# Shaping a minibinder against Cmr5

A histidine sits at the heart of this site on Cmr5, a bacterial CRISPR type III-B protein, where two helices of a 93-residue minibinder meet it.

Target sequence: MRTISQEMANFAYDVMRELPSKVSRKEFASFIAGLPAMILQNGLGHTLCFLLAKAYNQNAQKYEYDSEKYWPAFEAIVKWLSSRGLLDVENVRNNPLQAIDEIIKKDLSNYLALQEETLRFLEWLKVMSKAGEYTGG

Starting binder: MSLEEKIKEIIEKYKKTGKSAEEIKEPIAKEITEVVKERKIPPSKGPQVVYYAMQALKENFDKEETLEISHELQRVLLSFMKDVLKEEMEGKQ

Here is the predicted structure of the unmutated complex.
């Protein structure tokens, strides 16, 4: 039987294992390390909205799923929260704004719980993002 | 007037009314969102708007009041920013 912390760790490990090859692992690790502060200062909802805005390529009229750090961070957070039943997002790539809609509906208590869950998950993702940096070989 | 100064001005105005957080959270959120609309602040800058608001709220209100007001601000502003993102993704002509 797995604890929630073990599930977070396994999910974060899989995010790193599946990170697209075009996304620098070092750059992603640095970015993830800063996300908790952004969430604490600016809120979860606007942080997710920022990630979507940065991930969207207006010239190509599509999200950059595989070449930039923003989409993998957004997707990891939303998929984790959905796996916990805290957001109802069926297919994050088809309807990423559903995550924003779900957050808007949360009362203060549920919003803070969602934010706390995200911060805990990001601590594991930060750990996993740096785990391979020392293996060099 | 800078965006930061305008947001601070709005929050201080409502602090001076002496009204409860419950009474002022919606007016604060609406006025700040109107400034964002008027100045055409993009969704990628939403966190900056919230950051400026949080700094001003912390200077004027206790922790519980700040959370209540900021939550309403985040919901109202986030709803607007989501609509902007939706329009951008639908390909405006």
């Amino acid at each position: 039987m797995r604890t929630i912390s073990q599930e977070m760790a396994n999910f974060a490990y899989d995010v790193m294992r599946e990170l697209p090859s075009k996304v620098s692992r070092k750059e992603f690790a640095s970015f993830i390390a800063g996300l908790p502060a952004m969430i604490l200062q600016n809120g979860l909802g606007h942080t997710l909205c920022f990630l979507l805005a940065k991930a969207y390529n207006q010239n190509a009229q599509k999200y950059e799923y595989d070449s930039e750090k923003y989409w993998p961070a957004f997707e990891a957070i939303v998929k984790w929260l959905s796996s916990r039943g805290l957001l109802d997002v069926e297919n994050v790539r088809n309807n990423p704004l559903q995550a924003i809609d779900e957050i808007i509906k949360k009362d203060l208590s549920n919003y803070l719980a969602l934010q706390e869950e995200t911060l805990r998950f990001l601590e594991w993702l930060k750990v996993m993002s740096k785990a391979g940096e020392y293996t060099g070989g | 007037m800078s965006l930061e100064e305008k947001i601070k001005e709005i929050i201080e105005k409502y602090k001076k009314t002496g009204k409860s957080a419950e009474e002022i959270k919606e007016p604060i959120a609406k006025e700040i969102t109107e400034v964002v609309k008027e100045r055409k602040i993009p969704p990628s800058k939403g966190p900056q708007v919230v950051y400026y608001a949080m700094q001003a709220l912390k200077e004027n209100f206790d922790k519980e009041e700040t959370l209540e007001i900021s939550h309403e601000l985040q919901r109202v502003l986030l709803s607007f920013m989501k609509d902007v993102l939706k329009e951008e993704m639908e390909g405006k002509q």

All structures and binding effects here come from computation, not experiment. Binder helices 3 and 4 both touch that histidine, target His46, and helix 4 also covers target Leu97, Ile100 and Ile104. Each round alters the reference, the best design so far. Changed residues always belong to the binder, and their contact partners to the target.

## Around the central histidine

Round 1 makes Val50→Gln, Tyr51→Gln, Lys82→Tyr and Glu88→Leu. Val50 touches Asn42 and His46, Tyr51 meets Gln41, Lys82 pairs with Asp101, and Glu88 grazes Tyr56. The variant is predicted to bind far worse. Gln50 hydrogen-bonds to His46, but the salt bridge and the backbone hydrogen bond from binder Gln74 to His46 disappear, probably outweighing it.

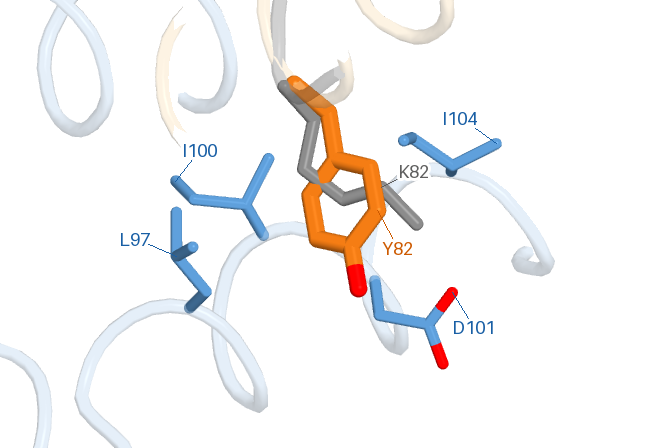
Lys82→Tyr near target Leu97, Ile100, Asp101 and Ile104, with the old side chain gray, the new orange and target residues blue. These views use one predicted model apiece and draw its polar contacts as dashes; the discussion ignores those that don't recur across predictions.

Round 2 combines Ser44→Ile and Gly46→Tyr, at lightly contacting positions, with Leu78→Met and Lys82→Val. Leu78 nestles among Gly45, His46, Cys49, Ile100 and Ile104, beside the Lys82 salt bridge. A large predicted loss follows. No reliable bound arrangement emerges, leaving the cause open.

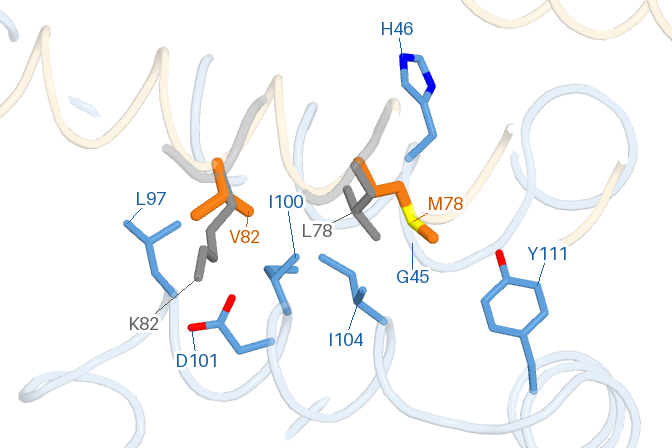
Leu78→Met and Lys82→Val near target His46, Ile100, Asp101 and Ile104.

Round 3 tries Ser44→Glu and Ser79→Ala. Ser44 skims Phe50, Ala53 and Lys54, and Ser79 skims Ile104. The pair is predicted to improve binding and enters the reference. Glu44 rests against Phe50 and Lys54, plausibly helped by the lysine's opposite charge, while Ala79 remains marginal.

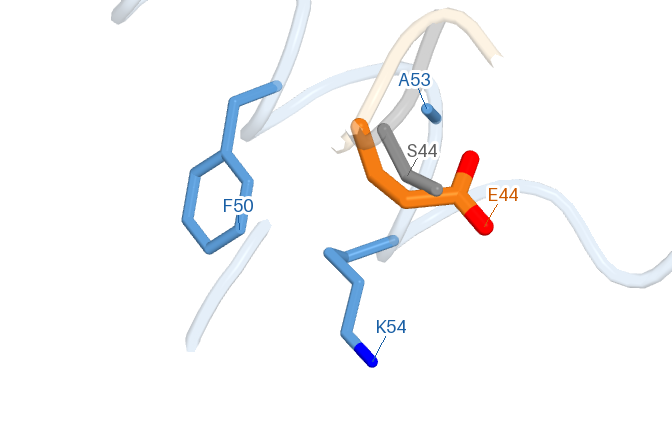
Ser44→Glu beside target Phe50, Ala53 and Lys54.

## Along helix 4 and across to helix 3

Round 4 makes His71→Trp, Met81→Val, Leu85→Phe and Met89→Lys. His71 hydrogen-bonds to the Lys106 backbone, Met81 grazes Cys49, and Leu85 and Met89 share Leu97. The modelled interaction gets weaker. Trp71 keeps the hydrogen bond and Phe85 reaches further, but Lys89 leaves Tyr63 and Leu97, a surface that may disfavor charge.

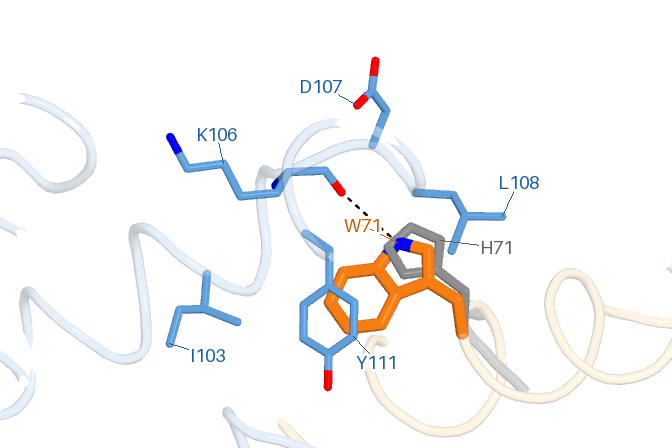
His71→Trp near target Lys106, Leu108 and Tyr111.

Round 5 introduces Val50→Lys, Leu77→Lys, Leu78→Phe and Ala79→Leu. The first three original residues touch His46, while Ala79 brushes Ile104. The set is predicted to be severely damaging, with no trustworthy placement. Added charge and bulk around target His46 may be responsible.

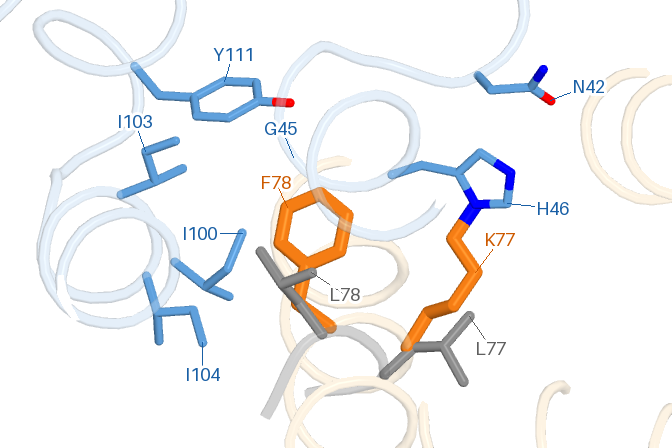
Leu78→Phe and Leu77→Lys near target Asn42, His46 and Ile104.

Round 6 pairs Glu44→Ile with Pro47→Phe. Glu44 lies on Phe50 and Lys54, and Pro47 on Asn42, His46 and Phe50. Predicted binding is far worse. Ile44 keeps its neighbors without the charge, and Phe47 loses His46, suggesting that compact proline fits better.

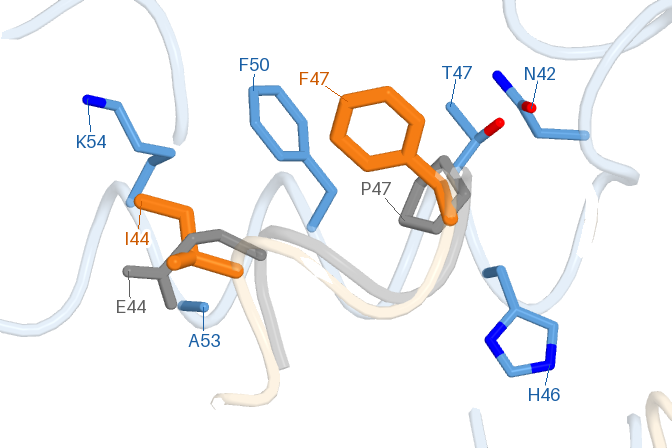
Pro47→Phe and Glu44→Ile near target Asn42, His46, Phe50 and Lys54.

Round 7 makes Val50→Ala and Leu78→Ala, both on His46, with His71→Tyr by Lys106 and Glu88→Gln near Tyr56. The modelled interaction weakens sharply. Ala78 reaches only Gly45, and binder Pro47 and Gln74 lose His46. An underfilled hydrophobic pocket is a likely contributor.

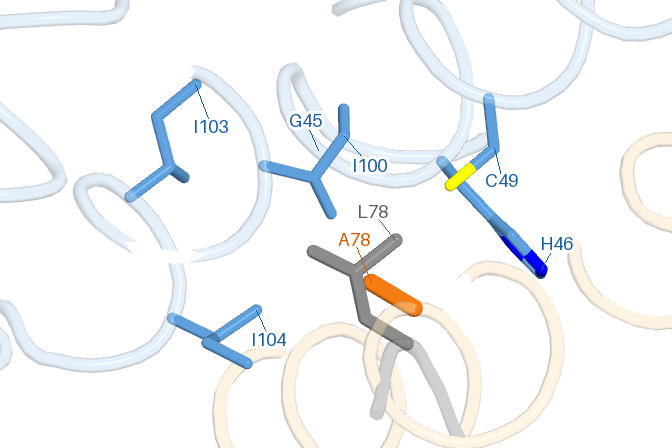
Leu78→Ala among target Gly45, His46, Cys49, Ile100, Ile103 and Ile104.

Round 8 tests Arg75→Trp and Leu78→Lys, replacing an arginine bonded to the Ile104 backbone and the pocket leucine. The predicted loss is large, and the complex is uncertain. Burying a lysine among the target's isoleucines would plausibly be costly.

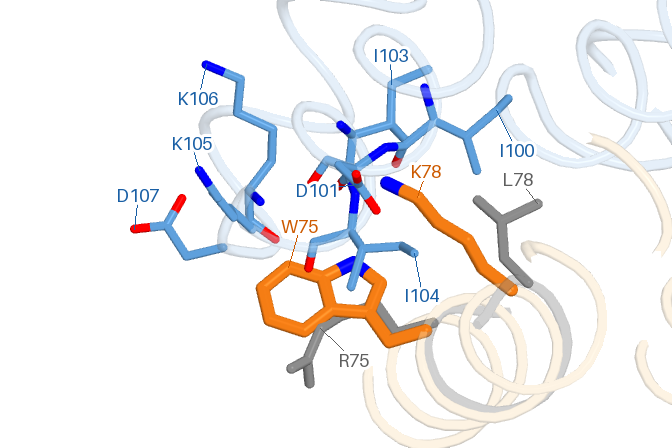
Leu78→Lys and Arg75→Trp, overlaid on the earlier pose, near target Ile100, Ile103 and Ile104.

Round 9 combines His71→Tyr, Leu77→Ser and Gly91→Glu. His71 bonds to Lys106, Leu77 covers His46, and Gly91 hardly reaches Gln61. These changes are predicted to impair binding greatly. Tyr71 keeps its bond and Ser77 forms one to His46, but binder Gln74 loses its own, hinting at a disturbed center.

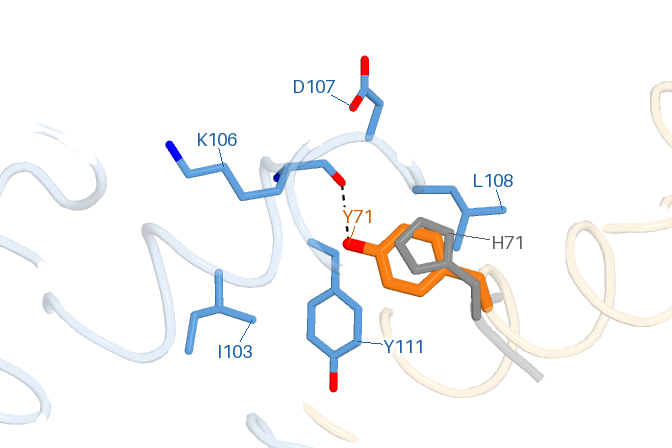
His71→Tyr near target Lys106, Asp107, Leu108 and Tyr111.

Round 10 makes Glu44→Tyr, Gln74→Asn, Leu85→Glu and Glu88→Phe. Glu44 meets Lys54, Gln74 bonds to His46 and Tyr111, Leu85 contacts Leu52, Ala53 and Leu97, and Glu88 is peripheral. The design is predicted to bind much worse and has no dependable pose. A carboxylate in the leucine's nonpolar niche is one suspect.

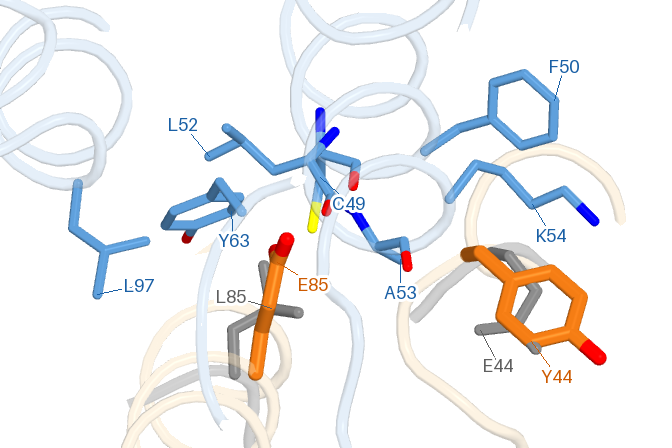
Glu44→Tyr and Leu85→Glu, overlaid on the earlier pose, near target Phe50, Ala53, Lys54 and Leu97.

Round 11 tries Gly46→Asn and Met81→Val, where both original residues just graze target His46. The result is a predicted loss. Asn46 bonds to His46 and Val81 meets Cys49, but binder Pro47 and Val50 shed contacts, so the additions may displace helix 3.

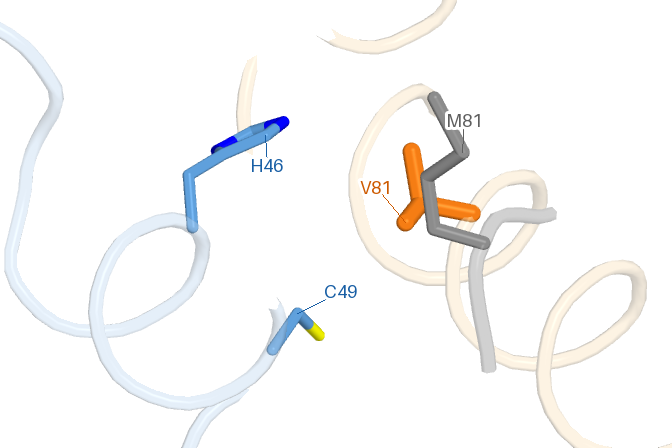
Met81→Val beside target His46 and Cys49.

## The salt bridge and the aromatic rim

Round 12 introduces Tyr52→Asp and Glu68→Ile, at positions without lasting target contact, and Lys82→Arg at the Asp101 salt bridge. The modelled interaction gets stronger, and all three carry forward. Arg82 keeps the bridge, Ile68 brushes Leu108, and the backbone of binder Leu78 bonds to His46. Arginine may suit the aspartate better, though its effect is not isolated.

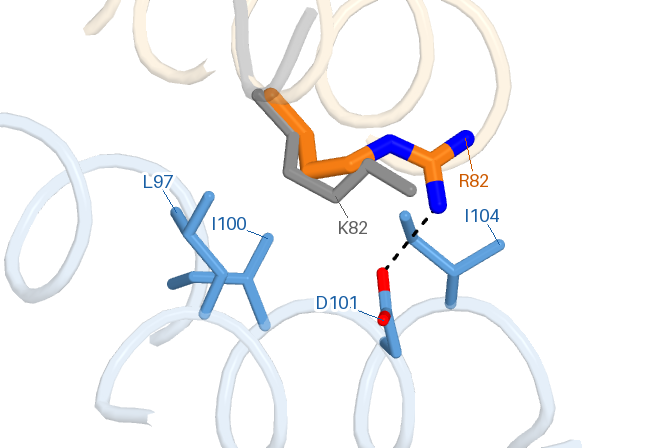
Lys82→Arg near target Leu97, Ile100, Asp101 and Ile104.

Round 13 makes Glu44→Trp, Ala79→Arg and Glu88→Asp. Glu44 rests on Phe50, while Ala79 skims Ile104 and Glu88 skims Tyr56 and Gln58. The combination is predicted to impair binding. Arg79 gains packing against Ile104, but Trp44 finds no steady partner, perhaps loosening that edge.

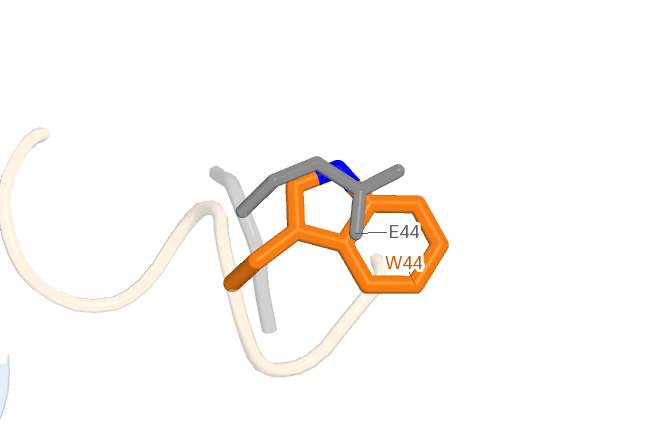
Glu44→Trp, with the old binder overlaid on the new pose and no target residue close enough to draw.

Round 14 pairs Leu85→Val with Lys86→Arg. Both original residues touch Leu97, and Leu85 also touches Ala53. A steep predicted loss results. Arg86 retains Leu97, whereas Val85 merely grazes Tyr63 and binder Gln74 loses its His46 bond. Valine seems too short for this niche.

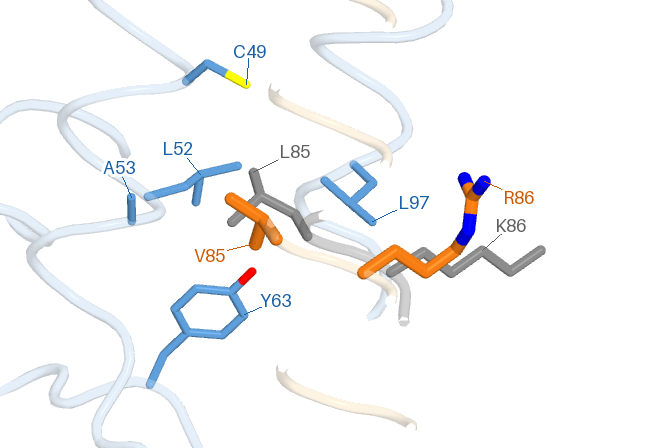
Leu85→Val and Lys86→Arg near target Ala53, Tyr63 and Leu97.

Round 15 combines Pro43→Ile, Pro47→Lys, Met81→Trp and Met89→Trp. Pro43 and Met81 brush Cys49, Pro47 sits against His46 and Phe50, and Met89 lies on Tyr56, Tyr63 and Leu97. The modelled interaction becomes far weaker. Trp89 keeps those partners and Ile43 and Trp81 engage His46, but binder positions 47, 50, 74 and 77 lose contacts with it, suggesting crowding.

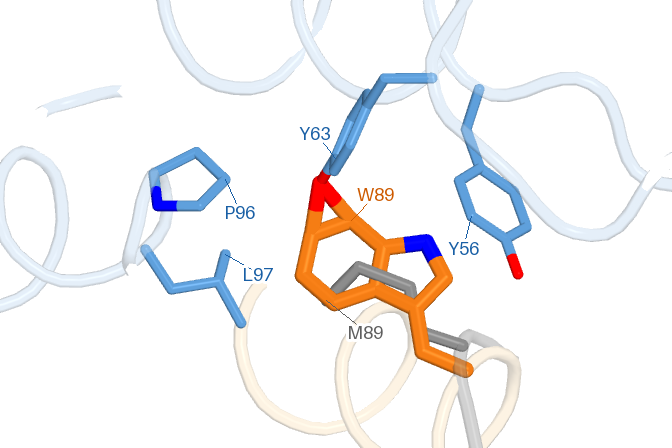
Met89→Trp near target Tyr56, Tyr63, Pro96 and Leu97.

Round 16 tests Leu85→Phe, on Ala53 and Leu97, with Glu88→Asp, near Tyr56 and Gln58. The variant is predicted to bind worse. Phe85 adds Leu52, Tyr56 and Tyr63, while binder Glu44 leaves target Phe50. The contacts do not clearly explain the loss.

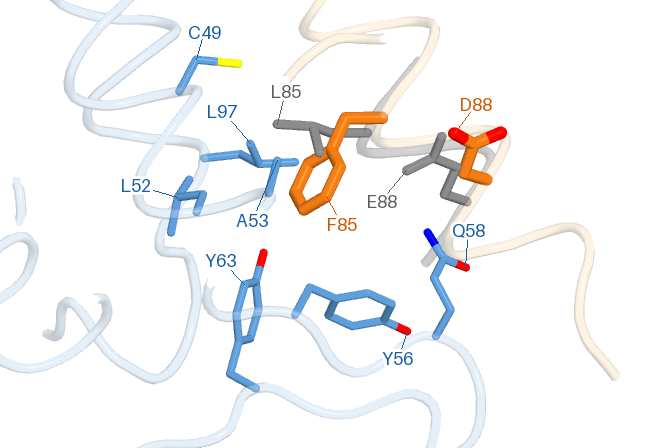
Leu85→Phe and Glu88→Asp near target Leu52, Tyr56, Gln58, Tyr63 and Leu97.

Round 17 makes Pro47→Asp and Tyr51→Gln. Pro47 contacts Asn42, His46 and Phe50, and Tyr51 contacts Gln41. The pair is predicted to be highly damaging. Asp47 hydrogen-bonds to Asn42 but abandons both rings, and Gln51 scarcely reaches the target. The polar bond probably cannot replace the proline's packing.

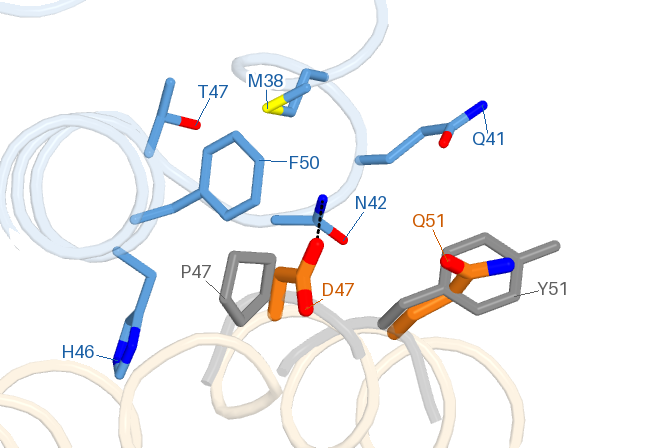
Pro47→Asp and Tyr51→Gln near target Gln41, Asn42, His46 and Phe50.

Round 18 introduces Tyr51→Gly, Phe80→Tyr, Met81→Leu and Glu88→Ile. Tyr51 touches Gln41, Phe80 has no steady partner, Met81 grazes His46 and Cys49, and Glu88 grazes Tyr56 and Gln58. A predicted gain makes this the reference. Ile88 settles against Tyr56 and Gln58, binder Leu85 regains Leu52, and the backbone of binder Met89 bonds to Tyr56. A snugger rim may outweigh the packing lost at Gln41.

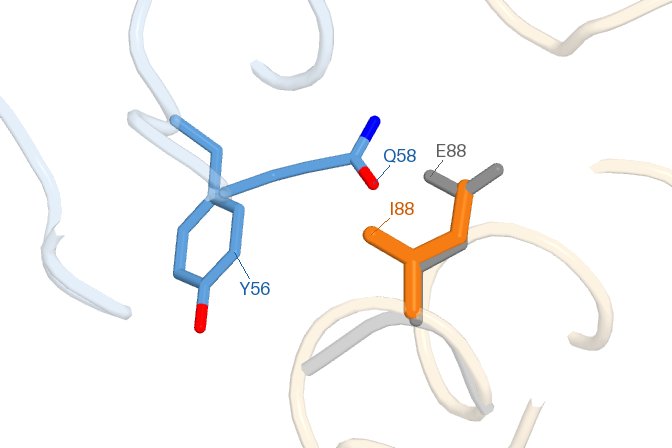
Glu88→Ile beside target Tyr56 and Gln58.

## The whole interface

The best design carries the changes of rounds 3, 12 and 18. It is predicted to bind far better than the start, with a confidently modelled interface.

Final binder: MSLEEKIKEIIEKYKKTGKSAEEIKEPIAKEITEVVKERKIPPEKGPQVVGDAMQALKENFDKEETLIISHELQRVLLAYLRDVLKEIMEGKQ

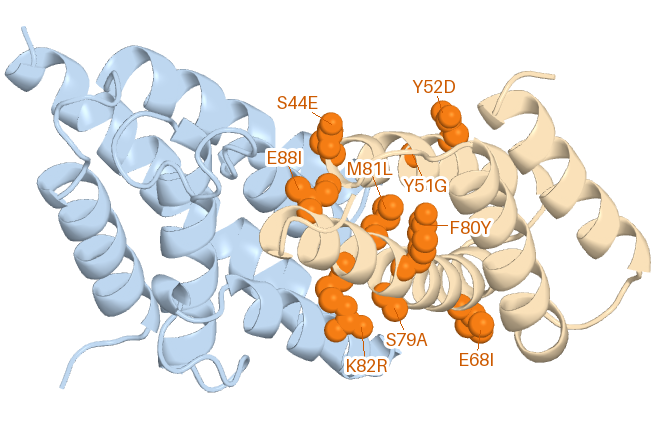
The final complex, target pale blue and binder pale orange, with side chains that differ from the start as orange spheres.

The predictions favor compact nonpolar packing around target His46, supplied by binder Pro47, Val50, Leu77 and Leu78. Every replacement of these accompanies a large predicted loss, although always alongside other changes. So does every loss of the backbone bond from binder Gln74 to His46.

Further out, the favored binder has His71 donating a hydrogen bond to the target's Lys106 backbone, a positive residue at 82 facing Asp101, and glutamate at 44 near Lys54. Aliphatic Leu85, Ile88 and Met89 cover the target's rim around Tyr56 and Leu97, while binder Tyr51 appears dispensable.

The predictions argue against charge at binder positions 47, 78, 85 and 89, against shrinking or enlarging the leucines at 78 and 85, and against new contacts with target His46 that displace existing ones.